Changing a minibinder against a bacterial (p)ppGpp enzyme

The starting design is a 68-residue helical minibinder resting against the helices and loops of a bacterial bifunctional (p)ppGpp synthetase/guanosine-3',5'-bis(diphosphate) 3'-pyrophosphohydrolase. All structures and binding outcomes here are computed, not measured.

Target: MSWQADDYLKAWYFAARAHGAQTFKGQNLGEHFPYCVHLGSVAMEVMSVIVNRPDLDGRLAVQAALLHDTLEDTDTKFEDISDAFGRNVANGVLALTKNTEMGDKQAQMADSLERIKQQPKEIWLVKLCDRITNLSPPPFHWNEDKILGYRNEAQFILDTLGTADKQAAERLAHRISTYGVMN

Starting binder: SESEIKELVKELSFEEFIKLVVELVKNGKVNEAMFVFFAYMFPPDPGDFSSYFINRAKEYDEEEKAKQ

Co-folded model of the target and the binder:
């Protein structure tokens, strides 16, 4: 393994500064979590895969996971990431960042996935793990149409990037099959 | 016990916590790493959860400013 806990910590503190007080809502009424909890969850999914993949650059995967929303959600610039983490991490985060000028949500996702496919497999894995994390039970305020749309988008991600890692692909497929199912 | 692990994890600094998770993963203890991670990041009482991590982010920002 070429990556260390310090690689995680460096990216975590960078993301914490960038995201500040940003939160996300949990599945239960009134739950709000710092955004870095989401980022850490994505990184945990990534780490669980890369432990069995010595062919992958673990530092790239872990740092891209923690930083994946900094260009999209914060005032962070590409150069800030490139200077701190190198161009490979910065290029990966840029590919993971949707271009809001590409039309509707579907067009933005398709554009992002095409740019991700130009990146090393570590970045494909980050996108898979991000979606695995985001397919936790839906937020309490979502209706059936929003849930279905989210499942369909997840399937599109799986179909496009699933060859990056069999374990991650199978985990994502399972999350898709159970998303929004009331038992 | 899971209760004893939850109490022990709460005493760890964030750096100690991350080192533990990474150690567990690298030793093939992925299920244990997942348990420790979620015990630390998602405490049983979520009422104070956002406040906890928001305060940590503010403390970190202040420490970084002091280094500059």
């Amino acid at each position: 393994m070429s990556w260390q806990a310090d690689d995680y910590l460096k990216a975590w503190y960078f993301a914490a500064r960038a995201h500040g007080a940003q939160t996300f809502k949990g599945q239960n009424l009134g739950e709000h979590f710092p955004y870095c909890v989401h980022l850490g969850s994505v990184a945990m999914e990534v780490m669980s895969v890369i432990v069995n993949r010595p062919d992958l650059d673990g530092r790239l995967a872990v740092q891209a996971a923690l930083l994946h929303d900094t260009l999209e959600d914060t005032d962070t610039k590409f150069e800030d990431i490139s200077d701190a983490f190198g161009r490979n991490v910065a290029n990966g985060v840029l590919a993971l960042t949707k271009n809001t000028e590409m039309g509707d949500k579907q067009a933005q996702m398709a554009d992002s996935l095409e740019r991700i496919k130009q990146q090393p497999k570590e970045i494909w894995l980050v996108k898979l793990c991000d979606r695995i994390t985001n397919l936790s039970p839906p937020p309490f305020h979502w209706n059936e149409d929003k849930i279905l749309g989210y499942r369909n988008e997840a399937q599109f991600i799986l179909d496009t990037l699933g060859t990056a890692d069999k374990q991650a692909a199978e985990r994502l497929a399972h999350r898709i099959s159970t998303y929004g199912v009331m038992n | 016990s899971e209760s004893e692990i939850k109490e022990l994890v709460k005493e760890l600094s964030f750096e100690e916590f991350i080192k533990l998770v990474v150690e567990l993963v690298k030793n093939g203890k992925v299920n244990e790493a997942m348990f420790v991670f979620f015990a630390y990041m998602f405490p049983p009482d979520p009422g104070d959860f956002s406040s906890y991590f928001i305060n940590r982010a503010k403390e970190y920002d202040e420490e970084e400013k002091a280094k500059q």

The binder's second helix lies along the target's W3, A5, Y8, L9, W12 and Y13. Its third helix covers target G40, S41, M44 and S48, while the following loop and fourth helix reach P34, V37 and R17.

Round one tries F to L at position 14 and F to E at position 53, and predicted binding drops. In the second helix, the smaller L14 keeps target W12 and Y13 but loses L9. In the fourth, E53 forms a salt bridge with target R175, but the binder shifts, and its F49 and Y60 lose their contacts.

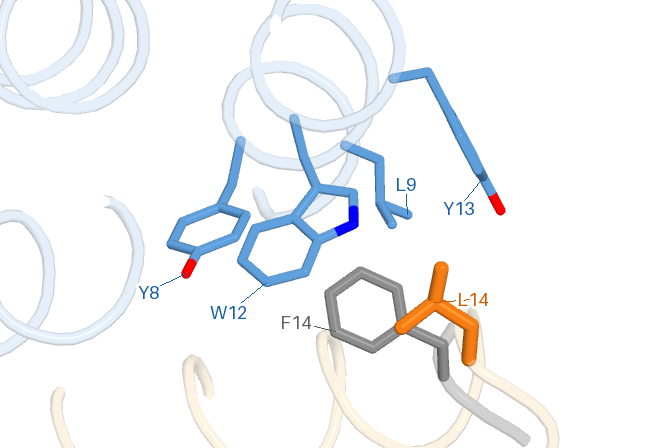
F to L at position 14 by target L9, W12 and Y13, with the old side chain gray, the new orange and the target blue. Only one of the repeated predictions is pictured each time, with dashes for its possible hydrogen bonds; some don't hold up in repeat predictions, and the text doesn't count them.

With F to H at position 14 and I to F at position 18, the binder plausibly binds much worse, by prediction. No reliable pose emerges. Both original residues touch target L9, and added polarity or bulk may disrupt that greasy patch.

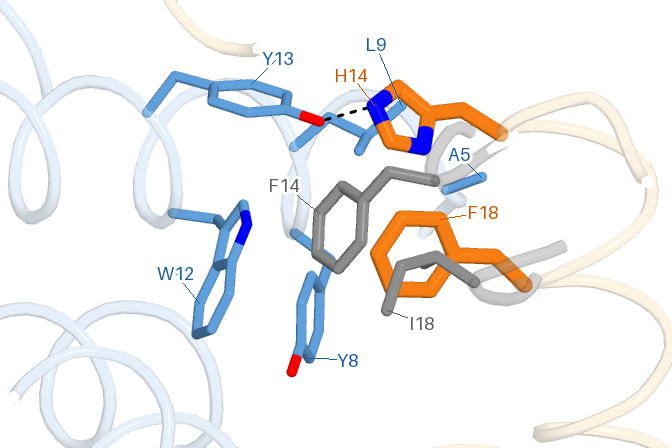
The changes at positions 14 and 18 near target Y8, L9, W12 and Y13.

With K to R at position 26, F to R at position 53 and I to V at position 54, the binder is predicted to underperform the running best. R26 keeps the hydrogen bond to target W3's backbone but loses the packing there. R53 pairs with target E45, though close to the like-charged R171 and R175, and V54 reaches target F24, F33 and S136. Again the binder shifts, pulling its F49 and Y60 away.

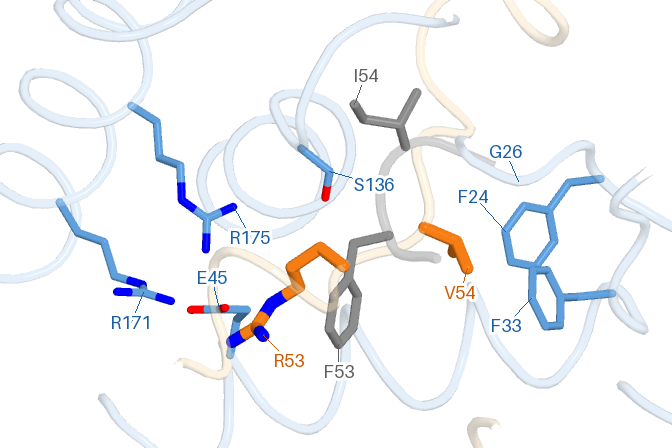
The changes at positions 53 and 54 near target F24, F33 and E45, with the old binder laid onto the new pose.

Next come F to N at position 14 and E to V at position 15, with an unfavorable predicted effect. N14 hydrogen-bonds to target Y13 but gives up L9 and W12, while V15 still touches L9. A polar contact seems a poor trade for a broad aromatic face.

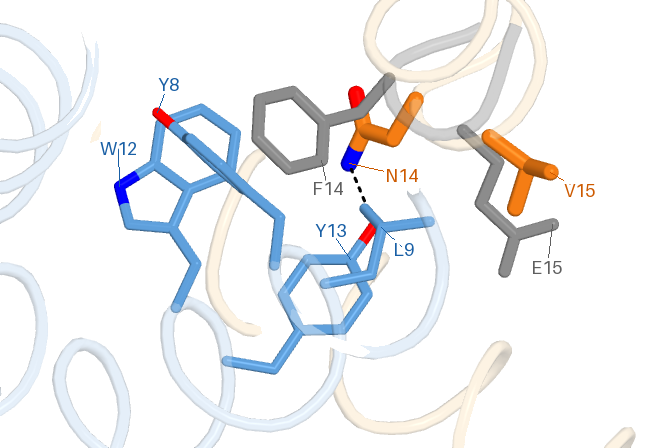
The changes at positions 14 and 15 beside target L9, W12 and Y13.

Changing E to Q at position 15 and F to L at position 38 is a predicted loss for binding. Q15 stays against target L9, and L38, in the third helix, loses only a faint touch on target S41. These contacts don't explain the decline.

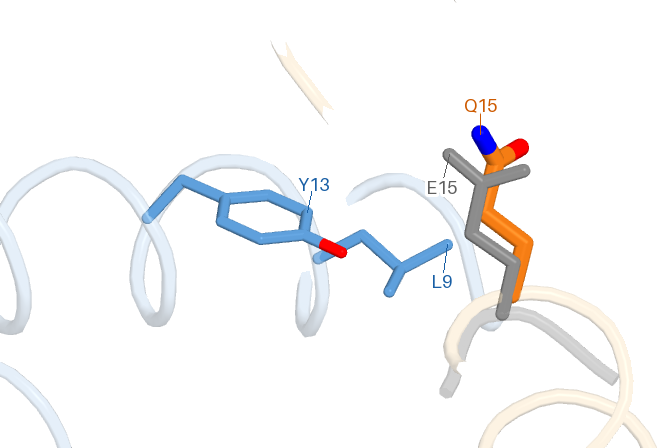
E to Q at position 15 beside target L9 and Y13.

What F to Y at position 14 and S to Y at position 50 do to modelled binding is weaken it sharply. The complex has no dependable pose. An extra hydroxyl by target W12, or a large ring where the small S50 meets target P34, could be hard to accommodate.

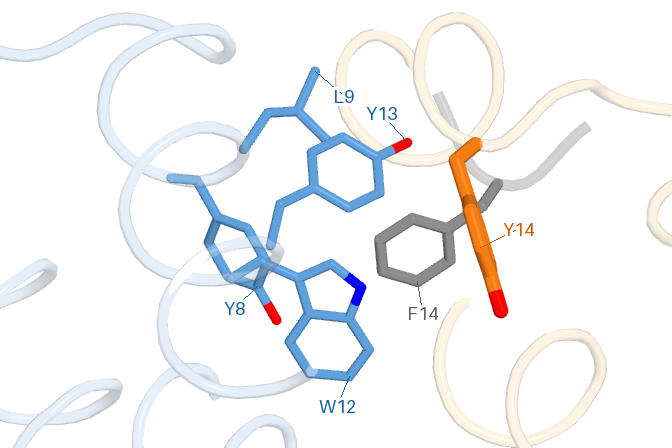
F to Y at position 14 among target Y8, L9, W12 and Y13.

Round seven tries K to E at position 26, V to F at position 30 and A to G at position 33, and predicted binding plunges. No placement is convincing. The lysine's hydrogen bond to target W3 is at risk, phenylalanine may crowd target S48, and glycine tends to loosen helices.

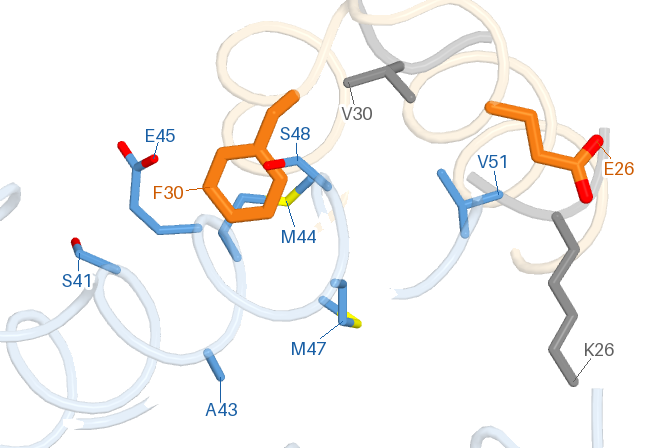
The changes at positions 26 and 30 with target M44, S48 and V51, the variant laid onto the earlier pose.

With K to R at position 19 and M to R at position 34, the binder plausibly binds better, by prediction. R19, where lysine only grazed target A5, forms a salt bridge with target D6. R34 keeps methionine's packing on target M44 and adds a salt bridge to E45 and a hydrogen bond to S48, despite the target's nearby R171. Arginine's greasy stem and charged tip seem to suit this boundary. Both changes enter the running best.

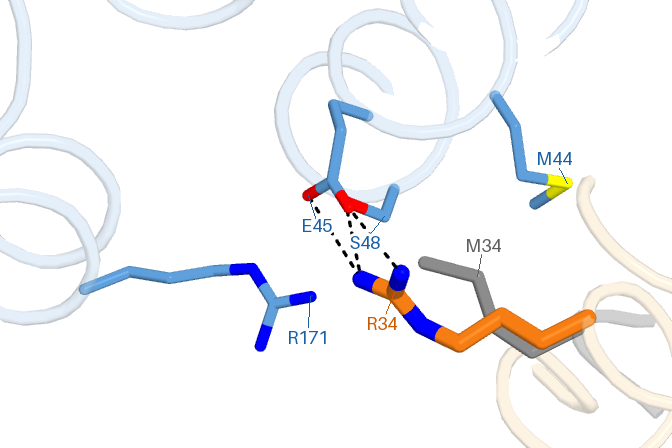
M to R at position 34 near target M44, E45, S48 and R171.

With F to I at position 14 and A to K at position 33, the binder is predicted to fall far short of the running best. Its pose is uncertain. Isoleucine lacks the flat ring, and lysine may not fit where A33 now sits against target M44.

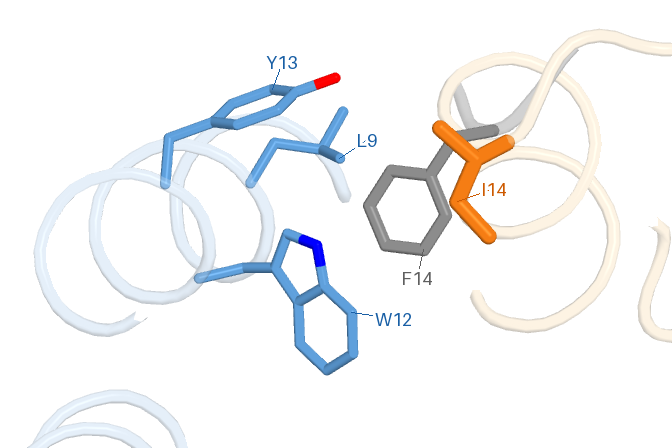
F to I at position 14 beside target L9, W12 and Y13.

For F to K at position 37 and R to Y at position 56, the predicted effect is strongly unfavorable. In the third helix, K37 holds target M44 but loses G40 and S41. In the fourth, Y56 loses the arginine's hydrogen bond and packing with target Y13. The binder shifts and sheds contacts with target W12, P34 and V37.

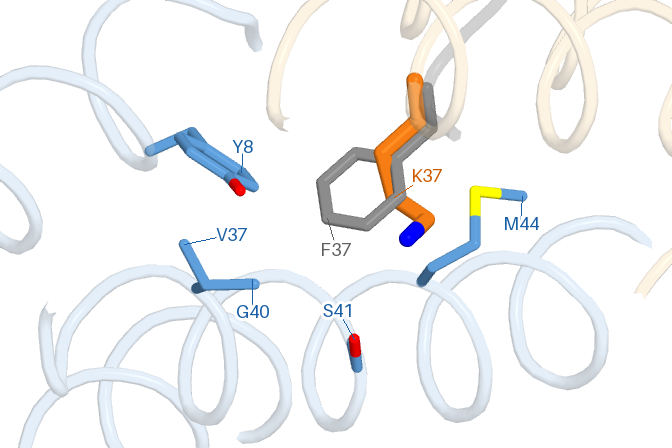
F to K at position 37 near target G40, S41 and M44.

Changing E to L at position 15 and S to A at position 50 is a large predicted loss. L15 still touches target L9, and A50 gives up only glancing contacts with target G20, A21 and P34. So little movement leaves the size of the drop unexplained.

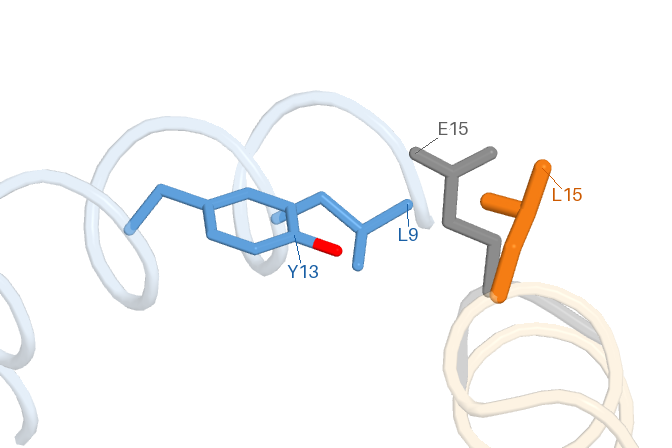
E to L at position 15 beside target L9 and Y13.

What K to W at position 26, R to H at position 34 and F to R at position 37 do to modelled binding is greatly weaken it. No trustworthy pose remains. The replaced residues held target W3, E45 and the G40 to M44 stretch, so several anchors may go at once.

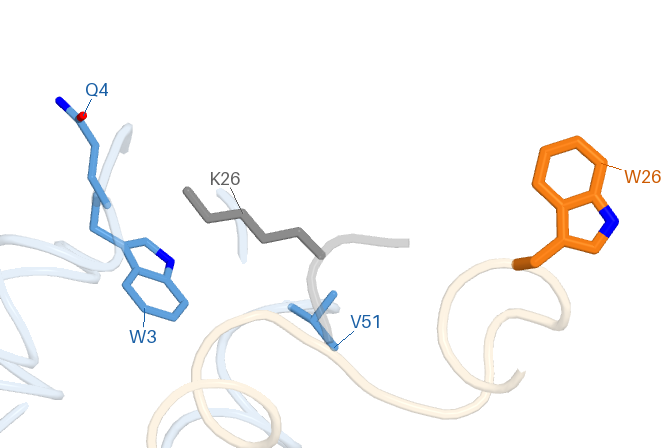
K to W at position 26 near target W3, Q4 and V51, the variant laid onto the earlier pose.

Round thirteen tries I to V at position 18 and F to H at position 37, and predicted binding rises. The smaller V18 keeps target Y8 and L9 and adds A5. H37 still lies on target G40 and M44, but now hydrogen-bonds to S41. A compact polar ring may suit this partly polar surface better than the long, charged side chains tried earlier. Both changes are kept.

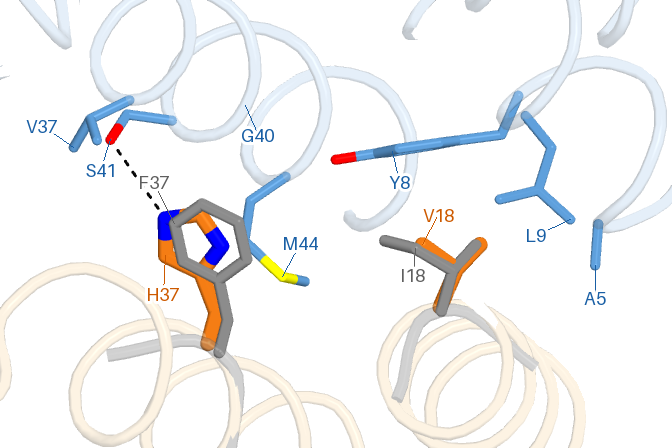
The changes at positions 18 and 37 near target A5, L9, S41 and M44.

With R to E at position 19, V to I at position 30 and F to D at position 42, the binder is expected to bind better. E19 touches target A5 but replaces the salt bridge to D6 with a nearby like charge. I30 stays on target S48, and D42, in the loop, releases target F33 and V37. Meanwhile binder P43 and P46 settle on target P34, and binder F49 reaches W12. That repacking may outweigh the losses. All three changes carry forward.

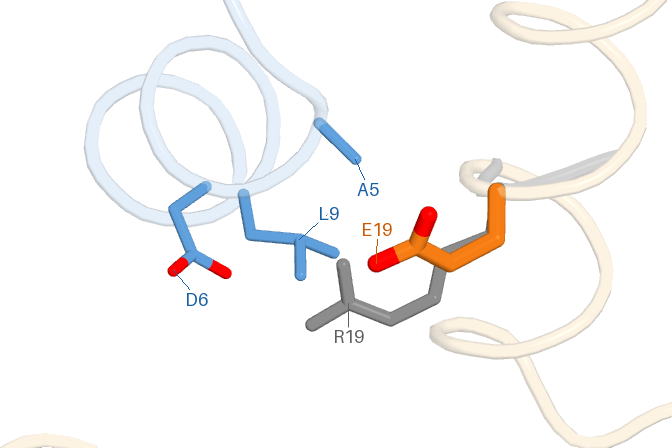
R to E at position 19 near target A5, D6 and L9.

With E to K at position 19 and V to A at position 21, the binder is predicted to trail the running best. K19 touches target A5 and removes the repulsion with D6, but forms no salt bridge. A21 loses light contact with target M44 and M47, and binder F49 leaves W12. The lost packing may matter more than the charge.

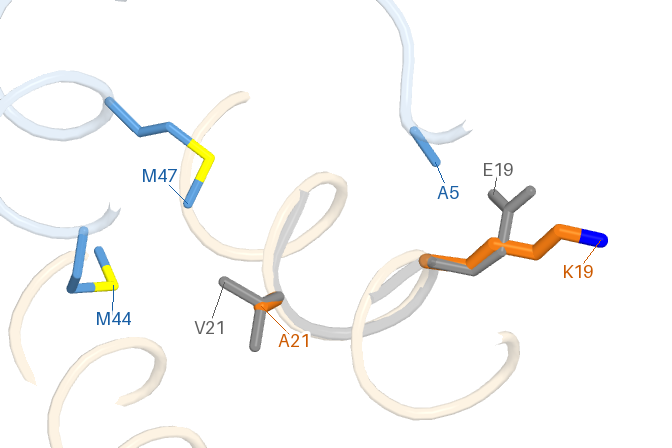
The changes at positions 19 and 21 near target A5, M44 and M47.

The best design overall comes from round fourteen. It carries V18, E19, I30, R34, H37 and D42, has a confidently modelled interface, and is predicted to bind far better than the start.

Final binder: SESEIKELVKELSFEEFVELVVELVKNGKINEARFVHFAYMDPPDPGDFSSYFINRAKEYDEEEKAKQ

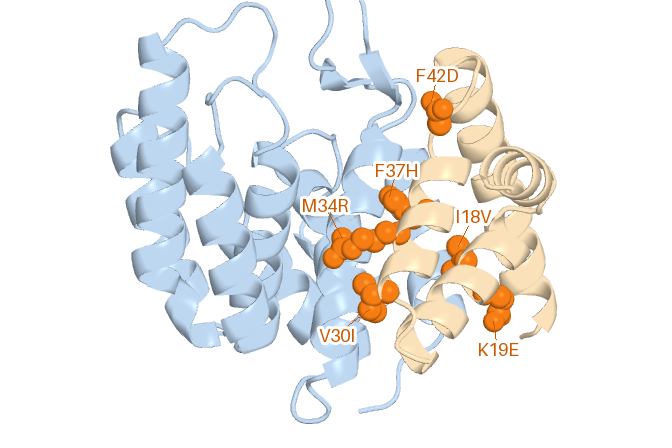
The final complex, target pale blue and binder pale orange, with changed side chains as orange spheres.

Changes always came in groups, so no position's contribution is isolated. Still, the predictions favor phenylalanine at binder position 14 against target L9, W12 and Y13, with compact hydrophobic residues at 18, 22 and 25 and lysine at 26 by target W3. Around target M44, they favor alanine at 33, arginine at 34 reaching E45, and histidine at 37 bonding to S41. The binder's F49, F53, R56 and Y60 complete the cover over target W12 and Y13.

The predictions disfavor replacing binder F14 or E15, adding bulky rings at 18, 30 or 50, and placing long positive side chains at 33 or 37. They also disfavor charge at 53, where new salt bridges come with a shifted pose and lost packing.